# Binder design against the loop-rich face of hypoxanthine phosphoribosyltransferase

The target was hypoxanthine phosphoribosyltransferase, an enzyme that recycles purine bases into nucleotides. The chosen site posed a mixed chemical problem. Most of it was loop, offering exposed backbone and small polar residues such as S66, S102 and G71. Acidic D98, D101, D148 and D157 lay among basic R104, K129 and R132, while Y68, F150, Y158 and F173 supplied aromatic surface. A binder had to satisfy both the charges and the rings.

Target sequence: MKERVEVMISADAISKRLEEMAEQIYEDFGGEQVELVCVLKGAVMTLTELSKRLKMPVTMSFMDVSSYGNGTESSGKIKILRDLDEDISGKNVLLIEDIIDSGRTLSHLRDLLLKREPKSFKICTLLDKPDRRVADVPVDYVGFTIPDAFVVGYGLDYAQRYRNLNYVGILHFDEA

The starting design was a helical minibinder of 63 residues, and it served as the first reference.

Starting design: MELTEEDFEALEDLSPQEMFRVLEEVKDDEEVFEQLVKFVEEIEDDEFKSYAKRFVELIRKNR

In silico complex, binder last:
């Protein structure tokens, strides 16, 4: 069985879309400082490329969560593997994810972060797969709405592979 | 460690791509990993099963 990646969203298309979102984000936050909260690992490329296009002051924080409750602590339906280094209370927060599928993990993460009382809270995802959605979570900035396909690239991986592609592609398994 | 009924209930709503992230997260806990593999095999989505089967083979090969 041979793996093949079909380009779905080119690097140029992603670059153009990130510029558009950055302008909207700037307007919506009124040019005020924003704390970018990145969910590791998949959102790293979206975070870094979006941040380069944001014209207001930005700070960055990183967290790592699991949709499986294994571990020593639980926060509802998700487990925090690495929490933020600093308090987000009173800050303008923009949560950055690579993709929203079911919305279940993101919905729980949203509820958890809102309890920390940020000044404002918005969500940006590079990709949206609405056909799999079960949880009603508002996403304020969507890069691209895509069909129900297995996607890799731009931070999205399969077994840690393809994460460094500068585009988003559909992963196929072809017969050898 | 064993998965609870609540854990399986939360897993039922995940997309194939989300499920692969969970399998990756637990791959080093053989008991939990094998419980998830059994759960995945009961899912009726044939395309999902095809991706999951390949992912499971890759993880087992690299152990």
């Amino acid at each position: 069985m041979k793996e093949r990646v079909e380009v779905m969203i080119s690097a140029d298309a992603i670059s153009k879309r990130l510029e558009e979102m950055a302008e909207q984000i700037y307007e919506d936050f009124g040019g005020e400082q924003v704390e970018l909260v990145c969910v590791l690992k998949g959102a790293v490329m979206t975070l870094t490329e979006l941040s380069k296009r944001l014209k207001m002051p930005v700070t960055m924080s990183f967290m790592d969560v699991s949709s499986y409750g294994n571990g020593t602590e639980s926060s509802g339906k998700i487990k925090i593997l690495r929490d933020l280094d600093e308090d987000i209370s009173g800050k303008n927060v923009l949560l950055i994810e690579d993709i929203i599928d079911s919305g279940r993990t993101l919905s729980h993460l949203r509820d958890l972060l809102l309890k920390r009382e940020p000044k404002s809270f918005k969500i940006c995802t590079l990709l949206d797969k609405p056909d799999r959605r079960v949880a009603d979570v508002p996403v304020d900035y969507v890069g691209f709405t895509i069909p129900d396909a297995f996607v890799v690239g731009y931070g999205l991986d399969y077994a840690q592979r393809y994460r460094n592609l500068n585009y988003v592609g559909i992963l196929h398994f072809d017969e050898a | 460690m064993e998965l609870t009924e609540e854990d399986f209930e939360a897993l039922e709503d995940l997309s194939p791509q989300e499920m692969f992230r969970v399998l990756e997260e637990v791959k080093d806990d053989e008991e939990v990993f094998e419980q998830l593999v059994k759960f995945v095999e009961e899912i009726e989505d044939d395309e999902f099963k095809s991706y999951a089967k390949r992912f499971v083979e890759l993880i087992r090969k690299n152990r």

All structures were computed, and every statement about binding rested on a computed score for the modelled interface, never on a measurement.

## 1. E18R and E25S

Both mutations fell on the binder's second helix. In the reference, E18 sat close to the like-charged target residue D101 but hydrogen-bonded to S102, through both its side chain and its backbone. E25 hydrogen-bonded to S66. The variant was a poorer predicted binder, and the reference stood. R18 formed a salt bridge with target E97 and touched T105, while S25 made no lasting contact. The new salt bridge probably did not repay the lost hydrogen bonds, though the two mutations could not be separated.

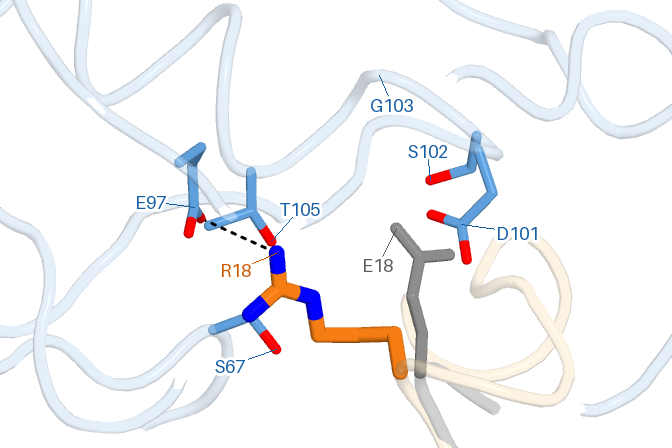
Close-up of E18R, with the old side chain in gray, the new one in orange and target residues S67, E97, D101, S102, G103 and T105 in blue. In every panel, a dashed line is a polar contact in that particular model; the discussion ignores those that don't recur across predictions.

## 2. E6G, Q17D and L58V

E6, on the first helix, only grazed target K77, and L58, on the last helix, lightly touched Y158, A159 and R161. Q17 was far more engaged: it hydrogen-bonded to K129 and to the backbone of V151, and lay against F150. With all three mutations the variant was a far poorer predicted binder and was not carried forward. The model no longer placed it reliably on the target, so no new contacts could be read. Aspartate is shorter than glutamine and may not have reached both of Q17's partners, but the other changes may have contributed.

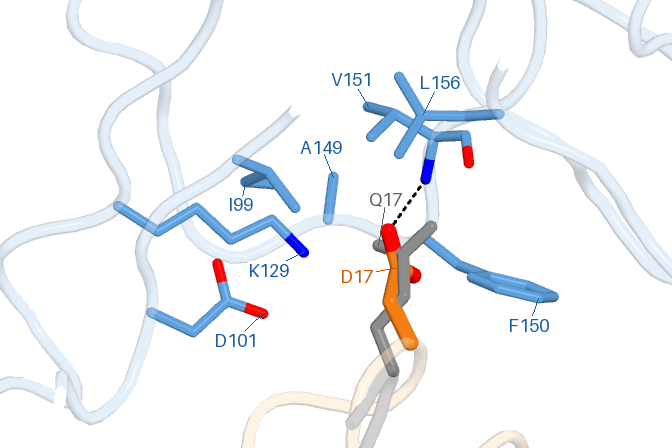
Close-up of Q17D with target residues I99, D101, K129, A149, F150, V151 and L156.

## 3. E18L and E24W

This variant again changed E18, the partner of S102, and also E24, one helical turn and a half further on, which hydrogen-bonded to target Q160. It was a poorer predicted binder than the reference, which was kept. L18 only brushed D101, S102 and T105. W24 lay against A159 and Q160, and Q17 lost its hydrogen bond to K129. Leucine cannot hydrogen-bond through its side chain, which probably left S102 unsatisfied; the effect of the tryptophan remained unresolved.

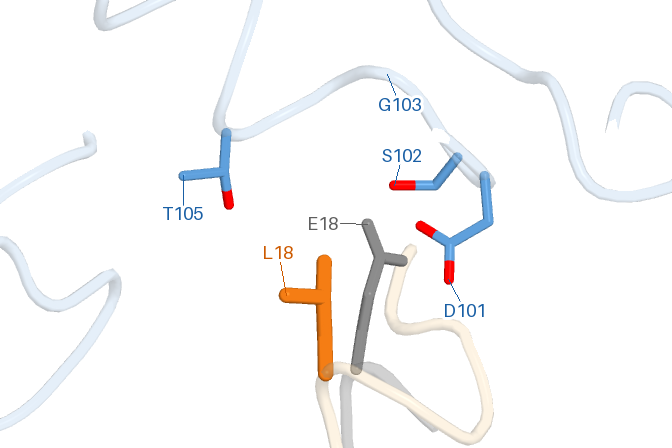
Close-up of E18L with target residues D101, S102, G103 and T105.

## 4. S15H, E18I and R54Y

S15, in the loop before the second helix, hydrogen-bonded to target D101 and touched R132. E18 held S102, and R54, on the last helix, lay against M1 and F173 of the target. Replacing all three gave a far poorer predicted binder, and the reference remained in place. The model could not settle the variant on the site, leaving no contacts to compare. Isoleucine, like leucine, could not replace the side-chain hydrogen bond of E18, which may be part of the reason.

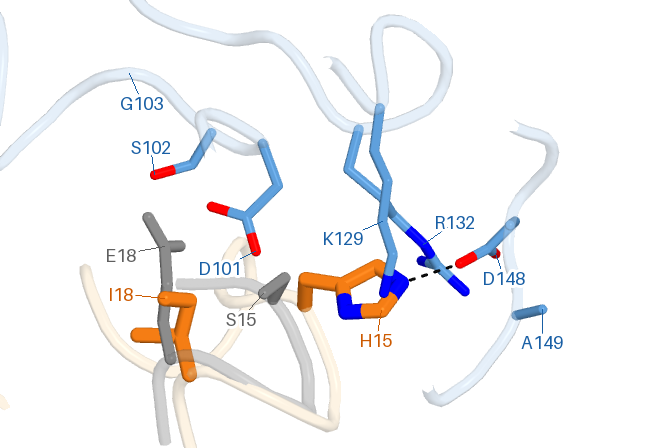
Close-up of S15H and E18I with target residues D101, S102, G103, K129, R132, D148 and A149.

## 5. M1R and E25D

The binder's M1 rested on target N70, and E25 hydrogen-bonded to S66. One mutation brought a positive charge to the chain's start; the other shortened an acid without changing its charge. The variant was neither a better nor a poorer predicted binder, to within the resolution of the comparison, and the reference was retained. D25 preserved the hydrogen bond to S66, while R1 only skimmed G69 and N70. The retained acid at position 25 was consistent with the small effect.

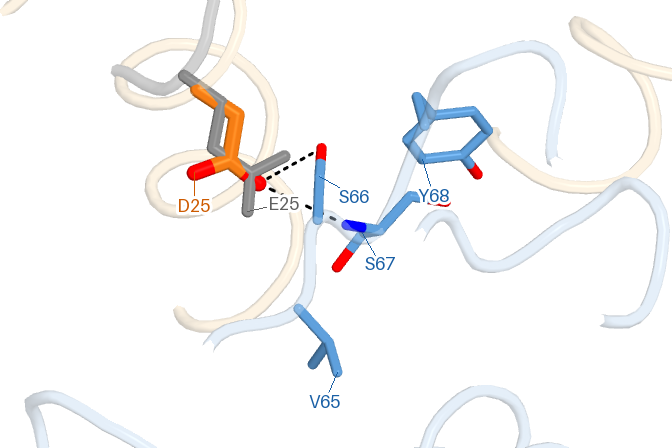
Close-up of E25D with target residues V65, S66, S67 and Y68.

## 6. F20V and R21I

F20 lay on the second helix against target F150 and Y158. Its neighbor R21 formed a salt bridge with D98. The first mutation exchanged an aromatic ring for a smaller hydrophobic group, and the second removed a charge. The variant was a better predicted binder and became the new reference. V20 still touched both F150 and Y158, whereas I21 had no stable partner, and E24 now sat near the like-charged D157. The contacts did not explain the gain; at most, the smaller valine may have fitted more easily between the two rings.

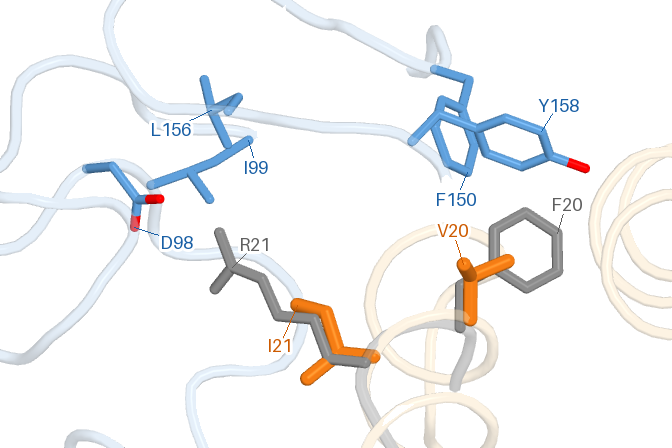
Close-up of F20V and R21I with target residues D98, I99, F150, L156 and Y158.

## 7. M1E and E25K

In the new reference, the binder's M1 touched both Y68 and N70 of the target, and E25 still hydrogen-bonded to S66. This variant put an acid at the first position and reversed the charge at the second. It was a far poorer predicted binder, so the reference did not change. No dependable placement on the target was obtained. Lysine could not retain the acidic character that E25D had kept, but which of the two charge changes did the damage was not resolved.

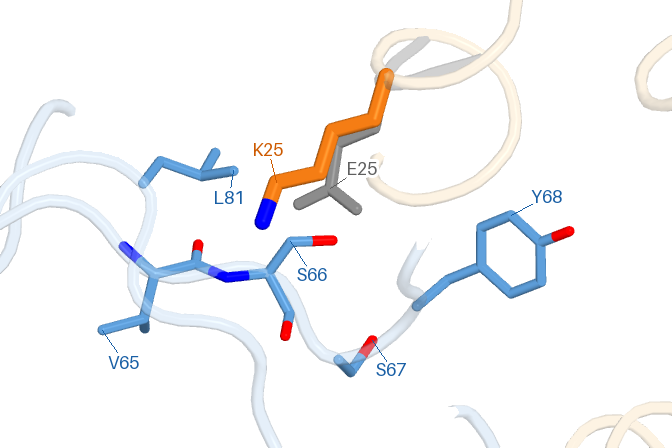
Close-up of E25K, the variant laid onto the earlier design's pose, with target residues V65, S66, S67, Y68 and L81.

## 8. M1T, E18H and R54F

Three contact residues changed together: M1, which touched Y68 and N70; E18, bonded to S102; and R54, which lay against target M1 and F173. The outcome was a far poorer predicted binder, and the mutations were discarded. The variant had no trustworthy modelled position, so its contacts were unknown. Phenylalanine might have been expected to suit F173, but it lacked arginine's charge and flexible length, which may have mattered here. The three effects could not be disentangled.

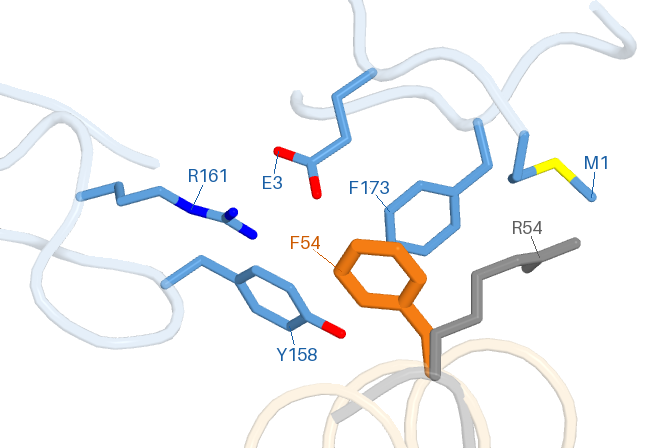
Close-up of R54F, the variant laid onto the earlier design's pose, with target residues M1, E3, Y158, R161 and F173.

## 9. E18R and L58I

Arginine was placed at position 18 a second time, now alongside a subtle change in shape at L58, which made only light contact with Y158, A159 and R161. Against the reference, this was a far poorer predicted binder, and neither mutation was kept. The model gave no dependable interface. As before, the loss of glutamate's hydrogen bonding to S102 was a plausible contributor, though L58I could not be excluded.

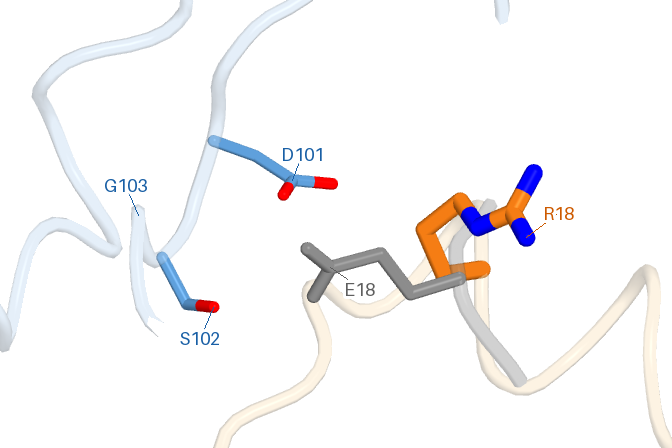
Close-up of E18R with target residues D101, S102 and G103.

## 10. A10H and E25G

A10, on the first helix, was close to target G76 and R104 without engaging them firmly, while E25 held S66. The variant added a larger polar side chain at one position and removed the side chain at the other. As a predicted binder it was on a par with the reference, which was kept. H10 hydrogen-bonded to R104 and touched S75; G25 touched nothing steadily. Elsewhere, L11 gained contact with Y68, but M1 and L3 lost theirs, as did the salt bridge from D45 to R132. The new contacts at R104 may have offset these losses.

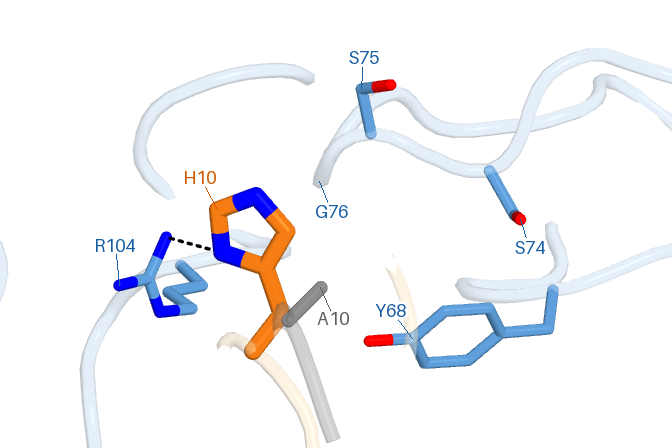
Close-up of A10H with target residues Y68, S74, S75, G76 and R104.

## 11. V20Y and R54M

V20, carried in the reference, touched F150 and Y158; R54 touched target M1 and F173. The mutations restored an aromatic ring at position 20 and removed the charge at position 54. The variant was a poorer predicted binder, and V20 and R54 stayed. Yet Y20 kept both ring contacts and added a hydrogen bond to the backbone of A159, and M54 kept its neighbors. The binder's M1 and L3, however, lost Y68. The bulkier tyrosine may have shifted the fit elsewhere, but the local contacts alone did not account for the result.

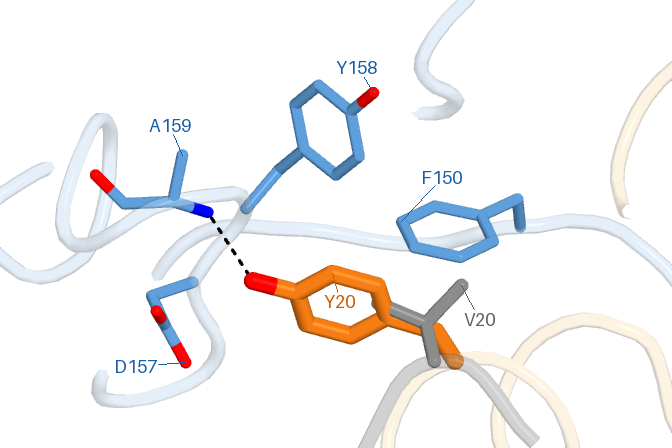
Close-up of V20Y with target residues F150, D157, Y158 and A159.

## 12. D45E and Y51M

D45, in a loop, formed a salt bridge with target R132. Y51, on the last helix, lay against F150, L171 and F173, hydrogen-bonded to the backbone of L171, and made a further hydrogen bond to Y158 through its own backbone. The variant was a poorer predicted binder and was set aside. E45 kept the salt bridge but approached the like-charged D148. M51 kept only F150 and F173. Methionine has no hydroxyl group to replace the tyrosine's bond to L171, a likely but unisolated cause.

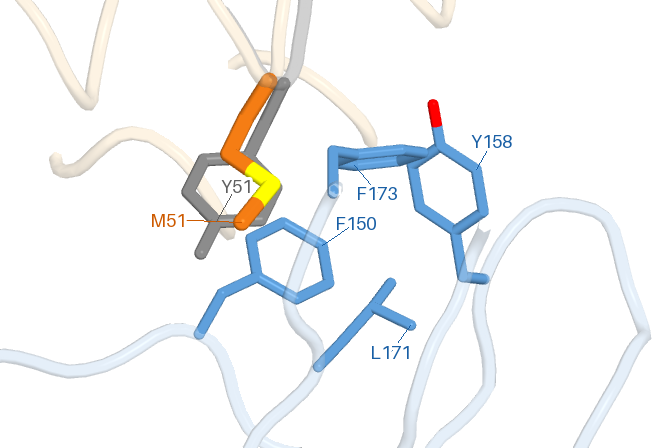
Close-up of Y51M with target residues F150, Y158, L171 and F173.

## 13. E18I, E25K and R54Y

Each of these substitutions had appeared before in other company. In the reference, E18 bonded to S102, E25 to S66, and R54 lay against target M1 and F173. Together the mutations gave a far poorer predicted binder, and the reference persisted. No reliable arrangement on the target emerged. Two acids had been lost, one of them to a positive charge, which may have disrupted the polar contacts of the second helix; R54Y remained an equally possible contributor.

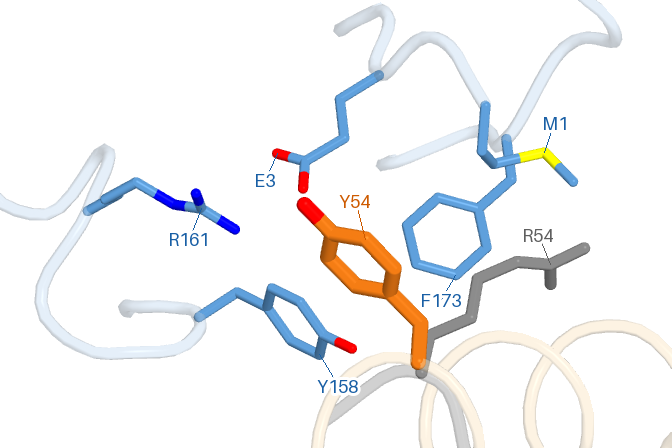
Close-up of R54Y, the variant laid onto the earlier design's pose, with target residues M1, E3, Y158, R161 and F173.

## 14. A10L and E25Q

At A10, which lightly met G76 and R104, a larger hydrophobic side chain was introduced. At E25, the charge was removed while length and polarity were kept. The variant was a predicted binder of about the same quality, and the reference was left as it was. L10 made firmer contact with G76 and R104, and Q25 kept the hydrogen bond to S66. That polar contact evidently did not require a full negative charge in the model.

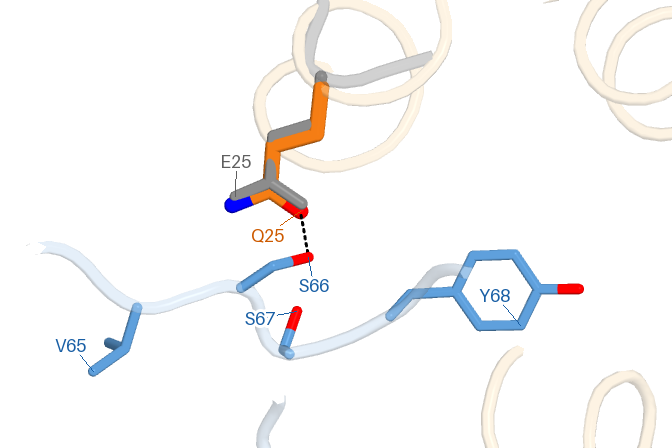
Close-up of E25Q with target residues V65, S66, S67 and Y68.

## 15. S15P and R54M

S15 hydrogen-bonded to target D101 and touched R132, while R54 lay against M1 and F173. The variant combined proline in the loop with methionine on the last helix. It was a far poorer predicted binder, and the reference was again retained. The model offered no secure position for it. Proline lacks serine's hydroxyl group and so could not replace its side-chain hydrogen bonding. M54 had kept its contacts in an earlier variant, which made S15P the more suspect mutation without proving it.

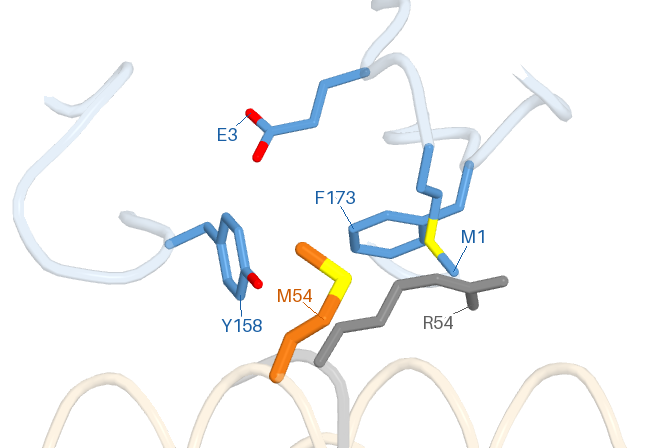
Close-up of R54M with target residues M1, E3, Y158 and F173.

## 16. E6L and Q17S

E6 touched target S75 in this reference. Q17 kept its hydrogen bonds to K129 and the backbone of V151, together with its contact with F150. Leucine replaced the first and serine the second. The result was a far poorer predicted binder, and both original residues were kept. The variant could not be placed with confidence. Serine, like the aspartate tried earlier, is shorter than glutamine and probably could not span the same partners, although E6L was present as well.

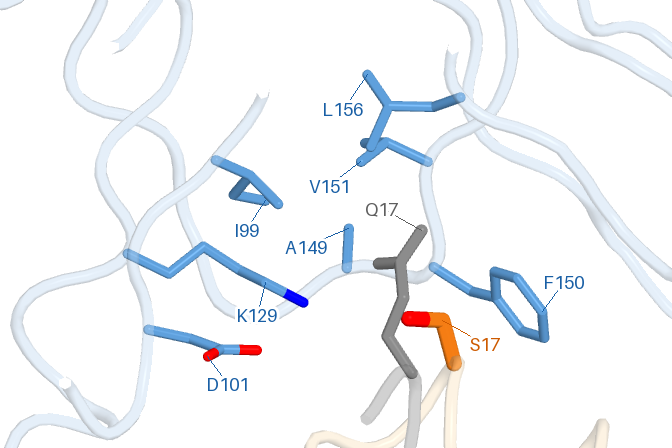
Close-up of Q17S with target residues I99, D101, K129, A149, F150, V151 and L156.

## 17. M1R and F48R

M1 rested on target Y68 and N70, whereas F48, on the last helix, had no stable partner. Both became arginine. The variant was a better predicted binder and replaced the reference. R1 hydrogen-bonded to the backbone of G71. R48 came near the like-charged R132, and D45 lost its salt bridge to that residue. The hydrogen bond at G71 may have helped, but M1R had made little difference in its earlier pairing, so the share of each mutation remained open.

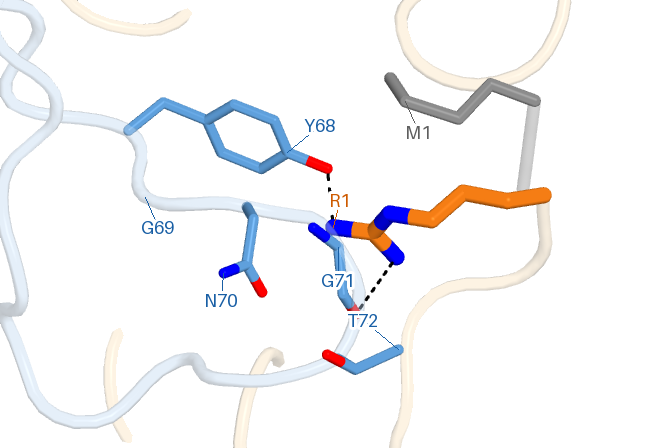
Close-up of M1R with target residues Y68, G69, N70, G71 and T72.

## 18. A10I, D13Q and I21R

In this reference A10 had no steady contact, D13 formed a salt bridge with target R104 and touched V134, and I21 only skimmed S67. The mutations enlarged a hydrophobic residue, neutralized an acid and returned arginine to position 21. The variant was a better predicted binder and became the reference. I10 lay against R104, Q13 kept V134 but lost the salt bridge, and R21 regained its salt bridge with D98. P16 also reached F150. The opposite charges of R21 and D98 offered a reasonable partial explanation, with no mutation tested alone.

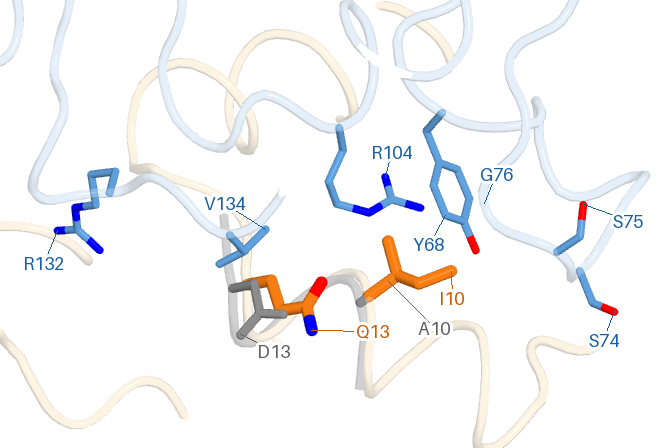
Close-up of D13Q and A10I with target residues Y68, S74, S75, G76, R104, R132 and V134.

## The final design

The last variant was the best of the series and a far better predicted binder than the starting design. It carried M1R, A10I, D13Q, F20V and F48R; position 21 had returned to its original arginine.

Final design: RELTEEDFEILEQLSPQEMVRVLEEVKDDEEVFEQLVKFVEEIEDDERKSYAKRFVELIRKNR

In its model, R48 formed a salt bridge with target D148 despite the nearby R132, and E25 hydrogen-bonded to S67, including its backbone.

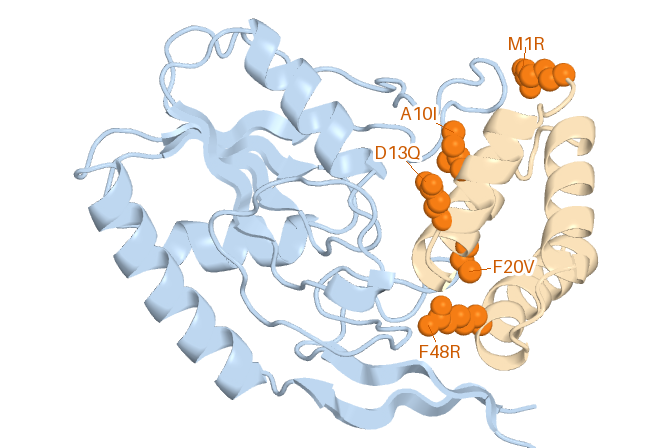
The whole final complex, with the target in pale blue, the binder in pale orange and the side chains that differ from the start as orange spheres.

## What this target wanted from a binder

The predictions favored a second helix that combined polar reach with modest hydrophobic bulk. At position 17, glutamine served K129, V151 and F150 together; the shorter aspartate and serine both accompanied large losses. At position 18, glutamate was favored for its bonds to S102, despite D101 nearby: arginine, leucine, isoleucine and histidine all appeared in poorer variants. Valine was favored at position 20, between F150 and Y158, over the bulkier phenylalanine and tyrosine. Arginine at 21 suited D98, though the design had also improved while that salt bridge was absent.

Position 25 was more forgiving. Aspartate, glutamine and even glycine occurred in variants that matched the reference, but lysine was best avoided. Serine at 15 and tyrosine at 51 were favored for their hydrogen bonds to D101 and the L171 backbone. Arginine at 54 was also worth keeping beside M1 and F173, since tyrosine, phenylalanine and methionine never accompanied a gain.

At the edges, the predictions favored arginine at position 1, near G71, over glutamate or threonine, and arginine at 48, near D148. Isoleucine at 10 was acceptable beside R104, where histidine and leucine had been neutral. These lessons remained provisional, because every variant combined mutations and none of the predicted gains had been tested by experiment.